# Nanobody variants against Plesiomonas PilW

The target was the type IV pilus biogenesis/stability protein PilW from Plesiomonas.

Target sequence: MGLCAMRAGKTQEAEGYLIRALKHEPAKGSRLMLLADNELKSGNRAQAQFMLATYDRVLPPSADSLWMHIRLAKINNQYSALNQYGQQLAREYPQSQRYQQFLANEY

Starting nanobody, numbered sequentially along the chain: QLQLVESGGGLVQAGGSMRLSCAASGTILEYSMGWHRQAPGKQRELVAKIIIFIGTYDDSVKGRFTISRDNTKNTVYLQMNSLKVEDTAVYYCAATEFFGPKNEYWGQGTQVTVSS

Predicted complex (target, then binder):
Amino acid sequence: MGLCAMRAGKTQEAEGYLIRALKHEPAKGSRLMLLADNELKSGNRAQAQFMLATYDRVLPPSADSLWMHIRLAKINNQYSALNQYGQQLAREYPQSQRYQQFLANEY
Amino acid sequence: QLQLVESGGGLVQAGGSMRLSCAASGTILEYSMGWHRQAPGKQRELVAKIIIFIGTYDDSVKGRFTISRDNTKNTVYLQMNSLKVEDTAVYYCAATEFFGPKNEYWGQGTQVTVSS
């Protein structure tokens, strides 16, 4: 918690920039989620969580943001949250590549 | 458009420490920042990268080098400890945009020479 609070102070300006960029150009949200997925694949969980949290503050859920939630819920052994996000992905984005990945248990 | 100027290089004995700085001509908030190096006769290689707050490192420098960024000063640092002769190279600062085209901006480099 103390290290996370100190890191949050170091990231405040980056968060502000990202929020402004996403508000001005919401299409950048998909790019941010791609970057977050790459960070998660590289083992940088905290940075991926920061990107997802910033996305969620500004933009509605998307197939990519729900996928990130599912991936993080799996990593954190939060199976109730995983099921809730999976159901939302199925309901809202049944034709998405991310839903096909979810059905294949690629999370 | 974004200009990067490295400083802090020079001659250092093996086992020593050195800190490189990279001053940007404008805000670095929209960029992933990195350090690369090129030894004589070799290809330029990524040394360290920092996207937002987590640094990632080439295996040859893990535990010895630390990348950091100061967004209020628009400056990026590379702290190099336990230097080895094989760390001798020209070190370049690089910036890559988060969003938009894959533009890269490069400094002119600073020489680091590690003597035995």

All structures and binding outcomes described here were computed rather than measured.

## CDR1 and the aromatic residues of CDR2 and CDR3

Trial 1 made the replacement E30V in the binder's CDR1, where the glutamate lay against target Y17. The variant was predicted to bind less strongly than the starting design, which remained the incumbent, or best design so far. V30 still touched Y17, and binder T56 gained a hydrogen bond to target N44, so the contacts did not explain the decline.

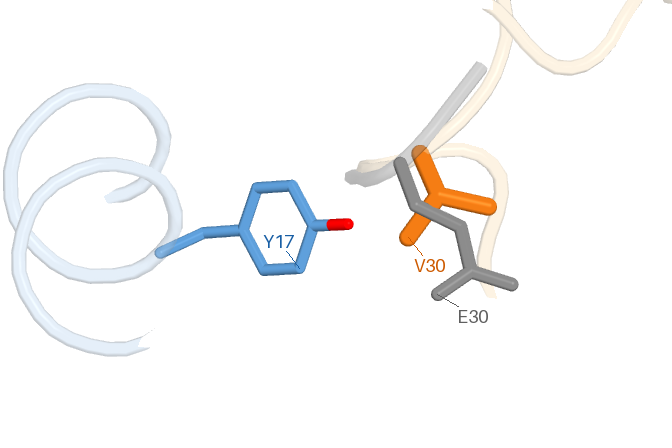
E30V beside target Y17, with the old side chain in gray, the new one in orange and the target in blue. These views use one predicted model apiece and draw its polar contacts as dashes; only those that persist from model to model count as bonds in the text.

Trial 2 tested E30S/F53L. Binder E30 touched target Y17, while F53 in CDR2 rested against target R7, T11, A46, Q47 and F50 and made a backbone hydrogen bond to Q47. Swapping in the pair left a far weaker predicted binder, which could not be placed reliably on the target. Loss of the broad aromatic contact was a plausible cause, although the replacements were not tested separately.

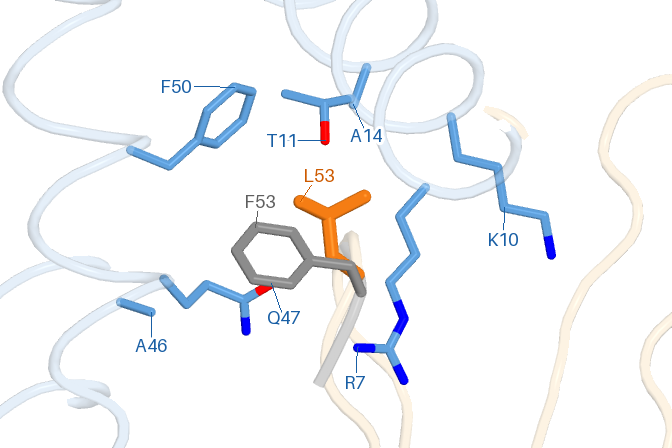
F53L among target R7, T11, A46, Q47 and F50.

Trial 3 introduced F99Y in CDR3, where the phenylalanine sat among target Y17, L18, A21, K28, R31 and L32. Predicted binding became much worse, and no dependable model of the complex emerged. Since tyrosine adds only a hydroxyl, this largely nonpolar pocket probably accommodated a polar group at the ring's tip poorly.

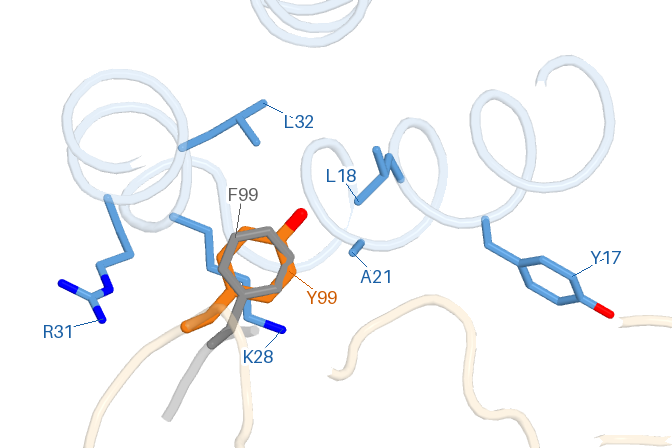
F99Y with target Y17, L18, A21, K28, R31 and L32.

Trial 4 combined L29I/E30W in CDR1. Both original residues touched target Y17, and L29 also reached target E13. The variant was modelled as binding less strongly than the incumbent. I29 touched only Y17, while W30 met target L18, A21, L22 and K28 and hydrogen-bonded to E25. The binder shifted, and its F53 lost contact with target T11 and A46, suggesting that the new CDR1 contacts came at the expense of CDR2.

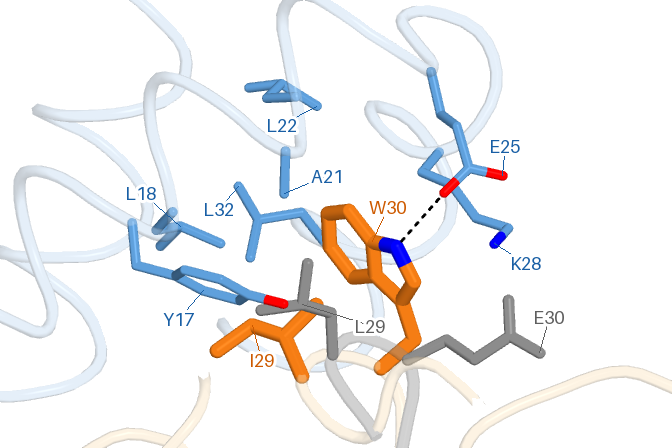
L29I/E30W near target Y17, L18, A21, L22, E25 and K28, with the old binder laid onto the new pose.

Trial 5 made F53I/G55L in CDR2. Binder F53 occupied the patch around target T11 and F50, whereas G55 had no persistent contact. These replacements left a much weaker predicted binder with no reliable placement. A branched side chain may have substituted poorly for the ring, or the loop may have needed the flexibility of glycine.

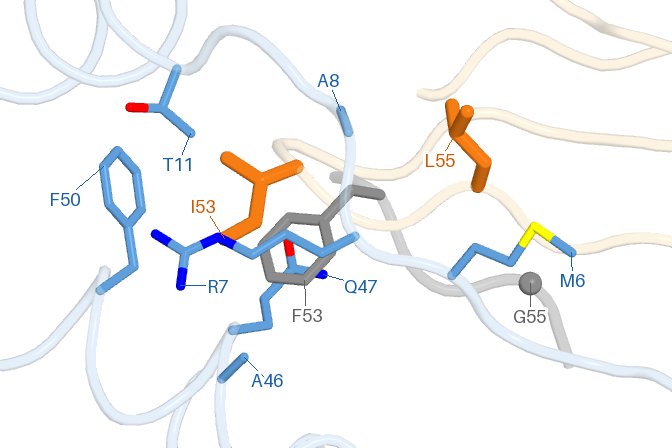
F53I/G55L near target R7, T11, A46, Q47 and F50.

Trial 6, F53S/F98Q, changed the same CDR2 ring together with F98 in CDR3, which made a backbone hydrogen bond to target R31. Computed binding fell sharply, and the arrangement of the complex was uncertain. Exchanging both rings for polar groups probably reduced the nonpolar surface available for burial.

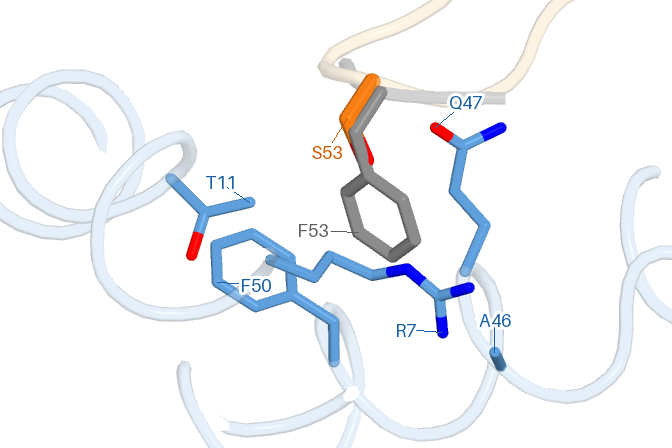
F53S with target R7, T11, A46, Q47 and F50, the variant laid onto the earlier design's pose.

Trial 7 tested L29F, enlarging the leucine that touched target E13 and Y17. The variant was expected to bind less strongly than the incumbent. F29 met target A14, Y17 and L18, and binder E30 traded its contact with Y17 for a salt bridge to target K28. The backbone hydrogen bond to target Q47 from binder I52 passed to I51. These rearrangements may have cost more than the larger ring contributed.

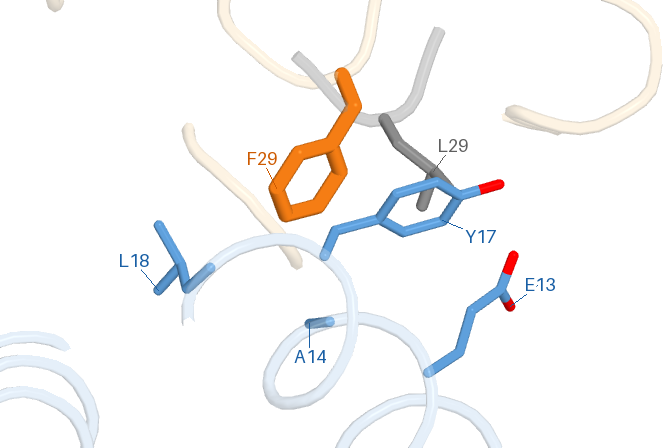
L29F beside target E13, A14, Y17 and L18.

Trial 8 made F98W at the CDR3 residue whose backbone bonded to target R31. Swapping in tryptophan weakened predicted binding. W98 kept that bond and added packing against target Y17, L18 and L35, while binder T56 gained a hydrogen bond to target N44. The contacts offered no explanation, and showed that a more extensive interface need not be a more favorable one.

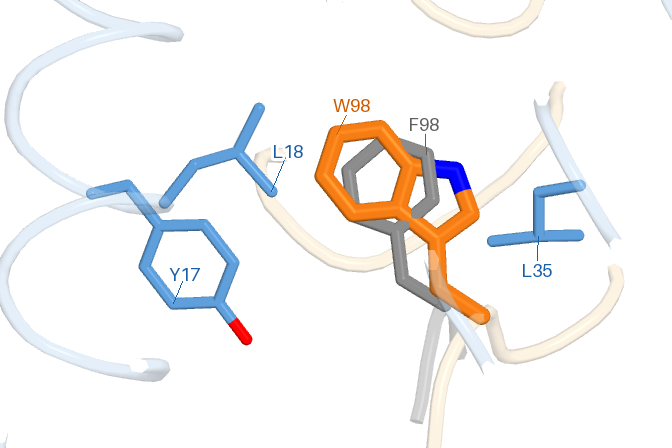
F98W with target Y17, L18 and L35.

Trial 9 introduced F53K/F98K, replacing the ring beside target R7 and F50 and the residue bonded to target R31. Predicted binding was far worse, with no trustworthy bound structure. The lysines may have been costly to strip of water, or repelled by these target arginines. The starting design remained the incumbent.

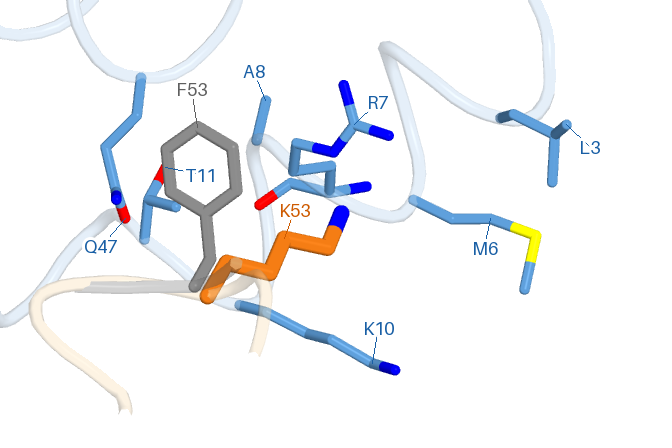
F53K near target M6, R7, K10, T11 and Q47, the variant laid onto the earlier design's pose.

## CDR2 near target N44, and the other loops

Trial 10 made I54S in CDR2. The isoleucine lay against target N44 and Q47, with a backbone hydrogen bond to Q47. The variant was predicted to bind more strongly and became the incumbent. S54 preserved those contacts, while binder I51 gained packing against target M51 and binder T56 a hydrogen bond to N44. A small polar residue probably suited these amide side chains better than a bulky hydrophobic one, and may have let the loop settle.

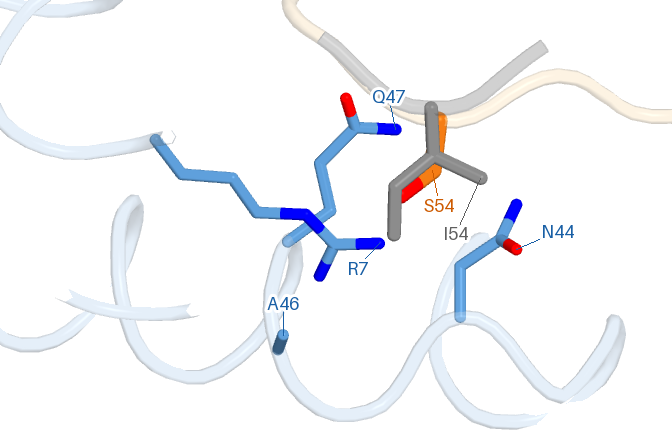
I54S beside target R7, N44, A46 and Q47.

Trial 11 added G55K/F98D to the I54S design, in which binder G55 made a backbone hydrogen bond to target N44 and binder F98 touched target L35. The pair left a far weaker predicted binder whose position could not be established. A carboxylate beside leucine, a disturbed CDR2 backbone or both could have been responsible.

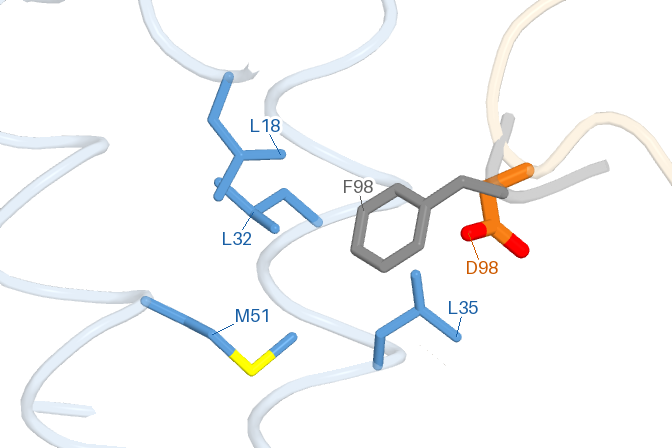
F98D near target L18, L32, L35 and M51.

Trial 12 tested L29V/E30Y in CDR1, where the incumbent's leucine touched target E13 and its glutamate touched target Y17. Modelled binding worsened. V29 contacted target E13 and A14, and Y30 stayed against Y17, so no lost contact accounted for the result.

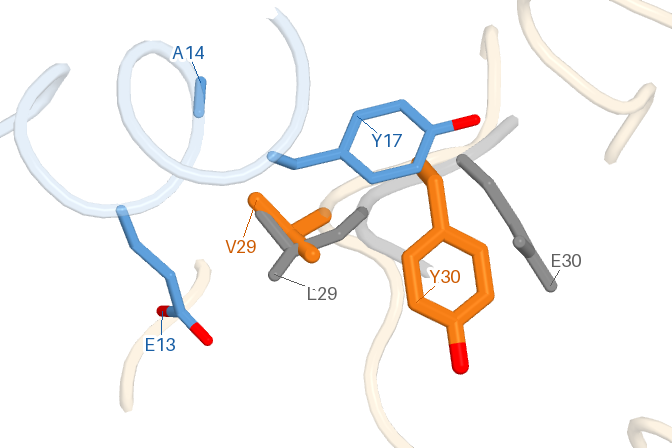
L29V/E30Y with target E13, A14 and Y17.

Trial 13 combined G55I/F99L, changing the glycine bonded to target N44 and the ring in the pocket around target L18 and L32. The variant was computed to bind less strongly than the incumbent. I55 made no lasting contact, while L99 touched target Y17, R31 and L32 and formed a backbone hydrogen bond to R31. CDR2 also rearranged: I51 left target E39 and M51 for L35 and took over from I52 in bonding to target Q47, and S54 bonded to E39. Losing the glycine may have unsettled this loop, but its effect was not isolated.

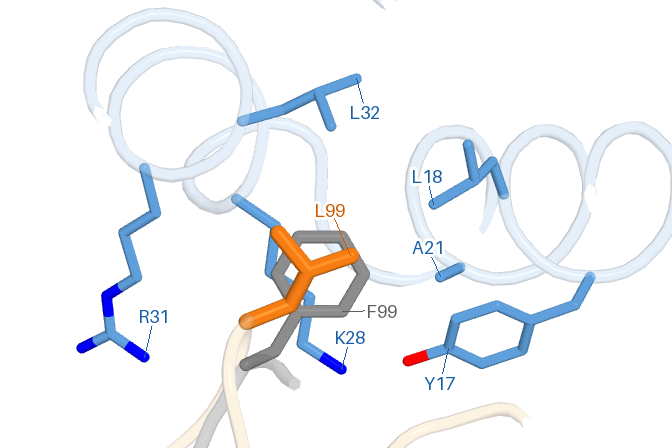
F99L among target Y17, L18, A21, K28, R31 and L32.

## CDR3 and CDR1 around target Y17

Trial 14 made E97G/F99W in CDR3. Binder E97 had no consistent contact, and F99 occupied the pocket formed by target Y17, L18, A21, K28, R31 and L32. Swapping in the pair gave a stronger predicted binder, and both replacements joined I54S in the incumbent. W99 retained the pocket contacts, and both it and binder E30 gained hydrogen bonds to Y17. The indole may have offered a well-placed donor along with its nonpolar surface, although glycine could also have helped by removing a charge or relaxing the loop.

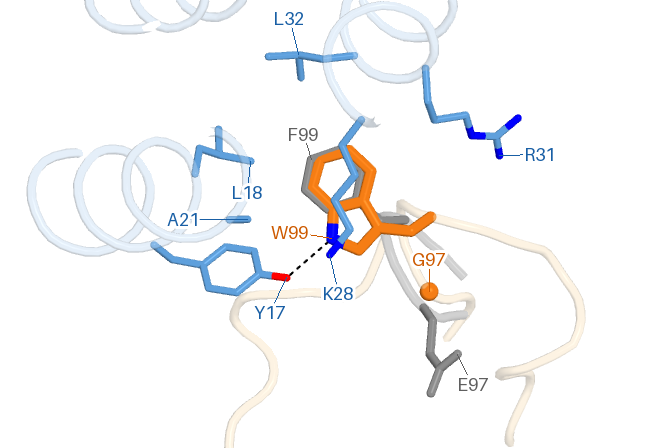
E97G/F99W with target Y17, L18, A21, K28, R31 and L32.

Trial 15 applied L29F to this new incumbent, in which the leucine touched target E13 and Y17. Predicted binding became far worse. F29 kept both contacts, but binder I52 lost its backbone hydrogen bond to target Q47, and binder F98 lost contact with Y17. The same I52 bond had disappeared in trial 7, suggesting that a ring at position 29 disturbed the seating of the other loops.

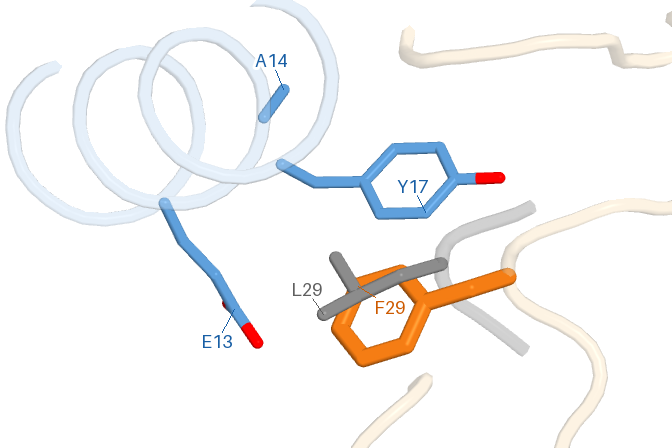
L29F beside target E13, A14 and Y17.

Trial 16 tested F98I/W99L. In the incumbent, F98 lay against target Y17 and L18 and bonded through its backbone to R31, while binder W99 filled the adjoining pocket and hydrogen-bonded to Y17. The variant was predicted to bind more strongly and became the incumbent. I98 kept only the backbone bond, and L99 packed against target L18, K28 and L32, with a backbone hydrogen bond to K28. Binder L29 gained contact with target A14, while binder E30 lost its hydrogen bond to Y17. The smaller aliphatic pair may have let the CDR3 backbone fit better, though neither replacement could be credited alone.

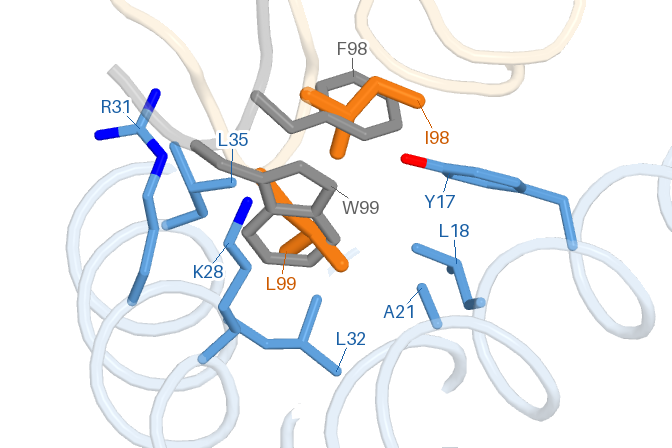
F98I/W99L among target Y17, L18, K28, R31, L32 and L35.

## The interface as a whole

The best design overall came from trial 16. It carried I54S/E97G/F98I/F99L relative to the start and was predicted to bind far more strongly than that design, with a confidently modelled interface.

Final sequence: QLQLVESGGGLVQAGGSMRLSCAASGTILEYSMGWHRQAPGKQRELVAKIIIFSGTYDDSVKGRFTISRDNTKNTVYLQMNSLKVEDTAVYYCAATGILGPKNEYWGQGTQVTVSS

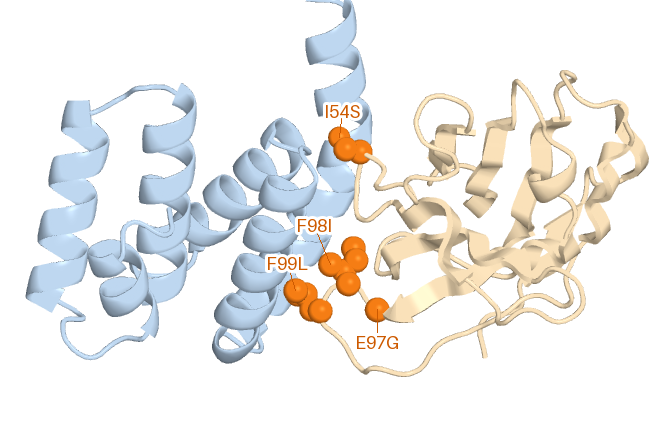
The final complex, with the target in pale blue, the binder in pale orange and the side chains that differ from the start as orange spheres.

On this mostly helical site, the predictions favored a CDR2 that combined nonpolar packing with hydrogen bonds to target N44 and Q47. Binder I51 and I52 lay against target M51, and F53 spanned the patch from target R7 and T11 to F50. Serine was preferred to isoleucine at binder position 54. Every variant lacking F53 or G55 fared worse, always alongside another replacement, so the evidence for keeping them was consistent but indirect.

In CDR3, the predictions favored hydrophobic residues at positions 98 and 99, best as isoleucine and leucine in the presence of G97, with backbone bonds to target R31 and K28. Context mattered, since L99 also appeared in a less favorable variant. In CDR1, no variant tried improved on L29 and E30 against target Y17.

The predictions argued against phenylalanine at binder position 29, tryptophan at 98 and tyrosine at 99 and, from paired replacements only, against polar or charged residues at 53 and 98. Larger side chains that added contacts were no guarantee of better predicted binding.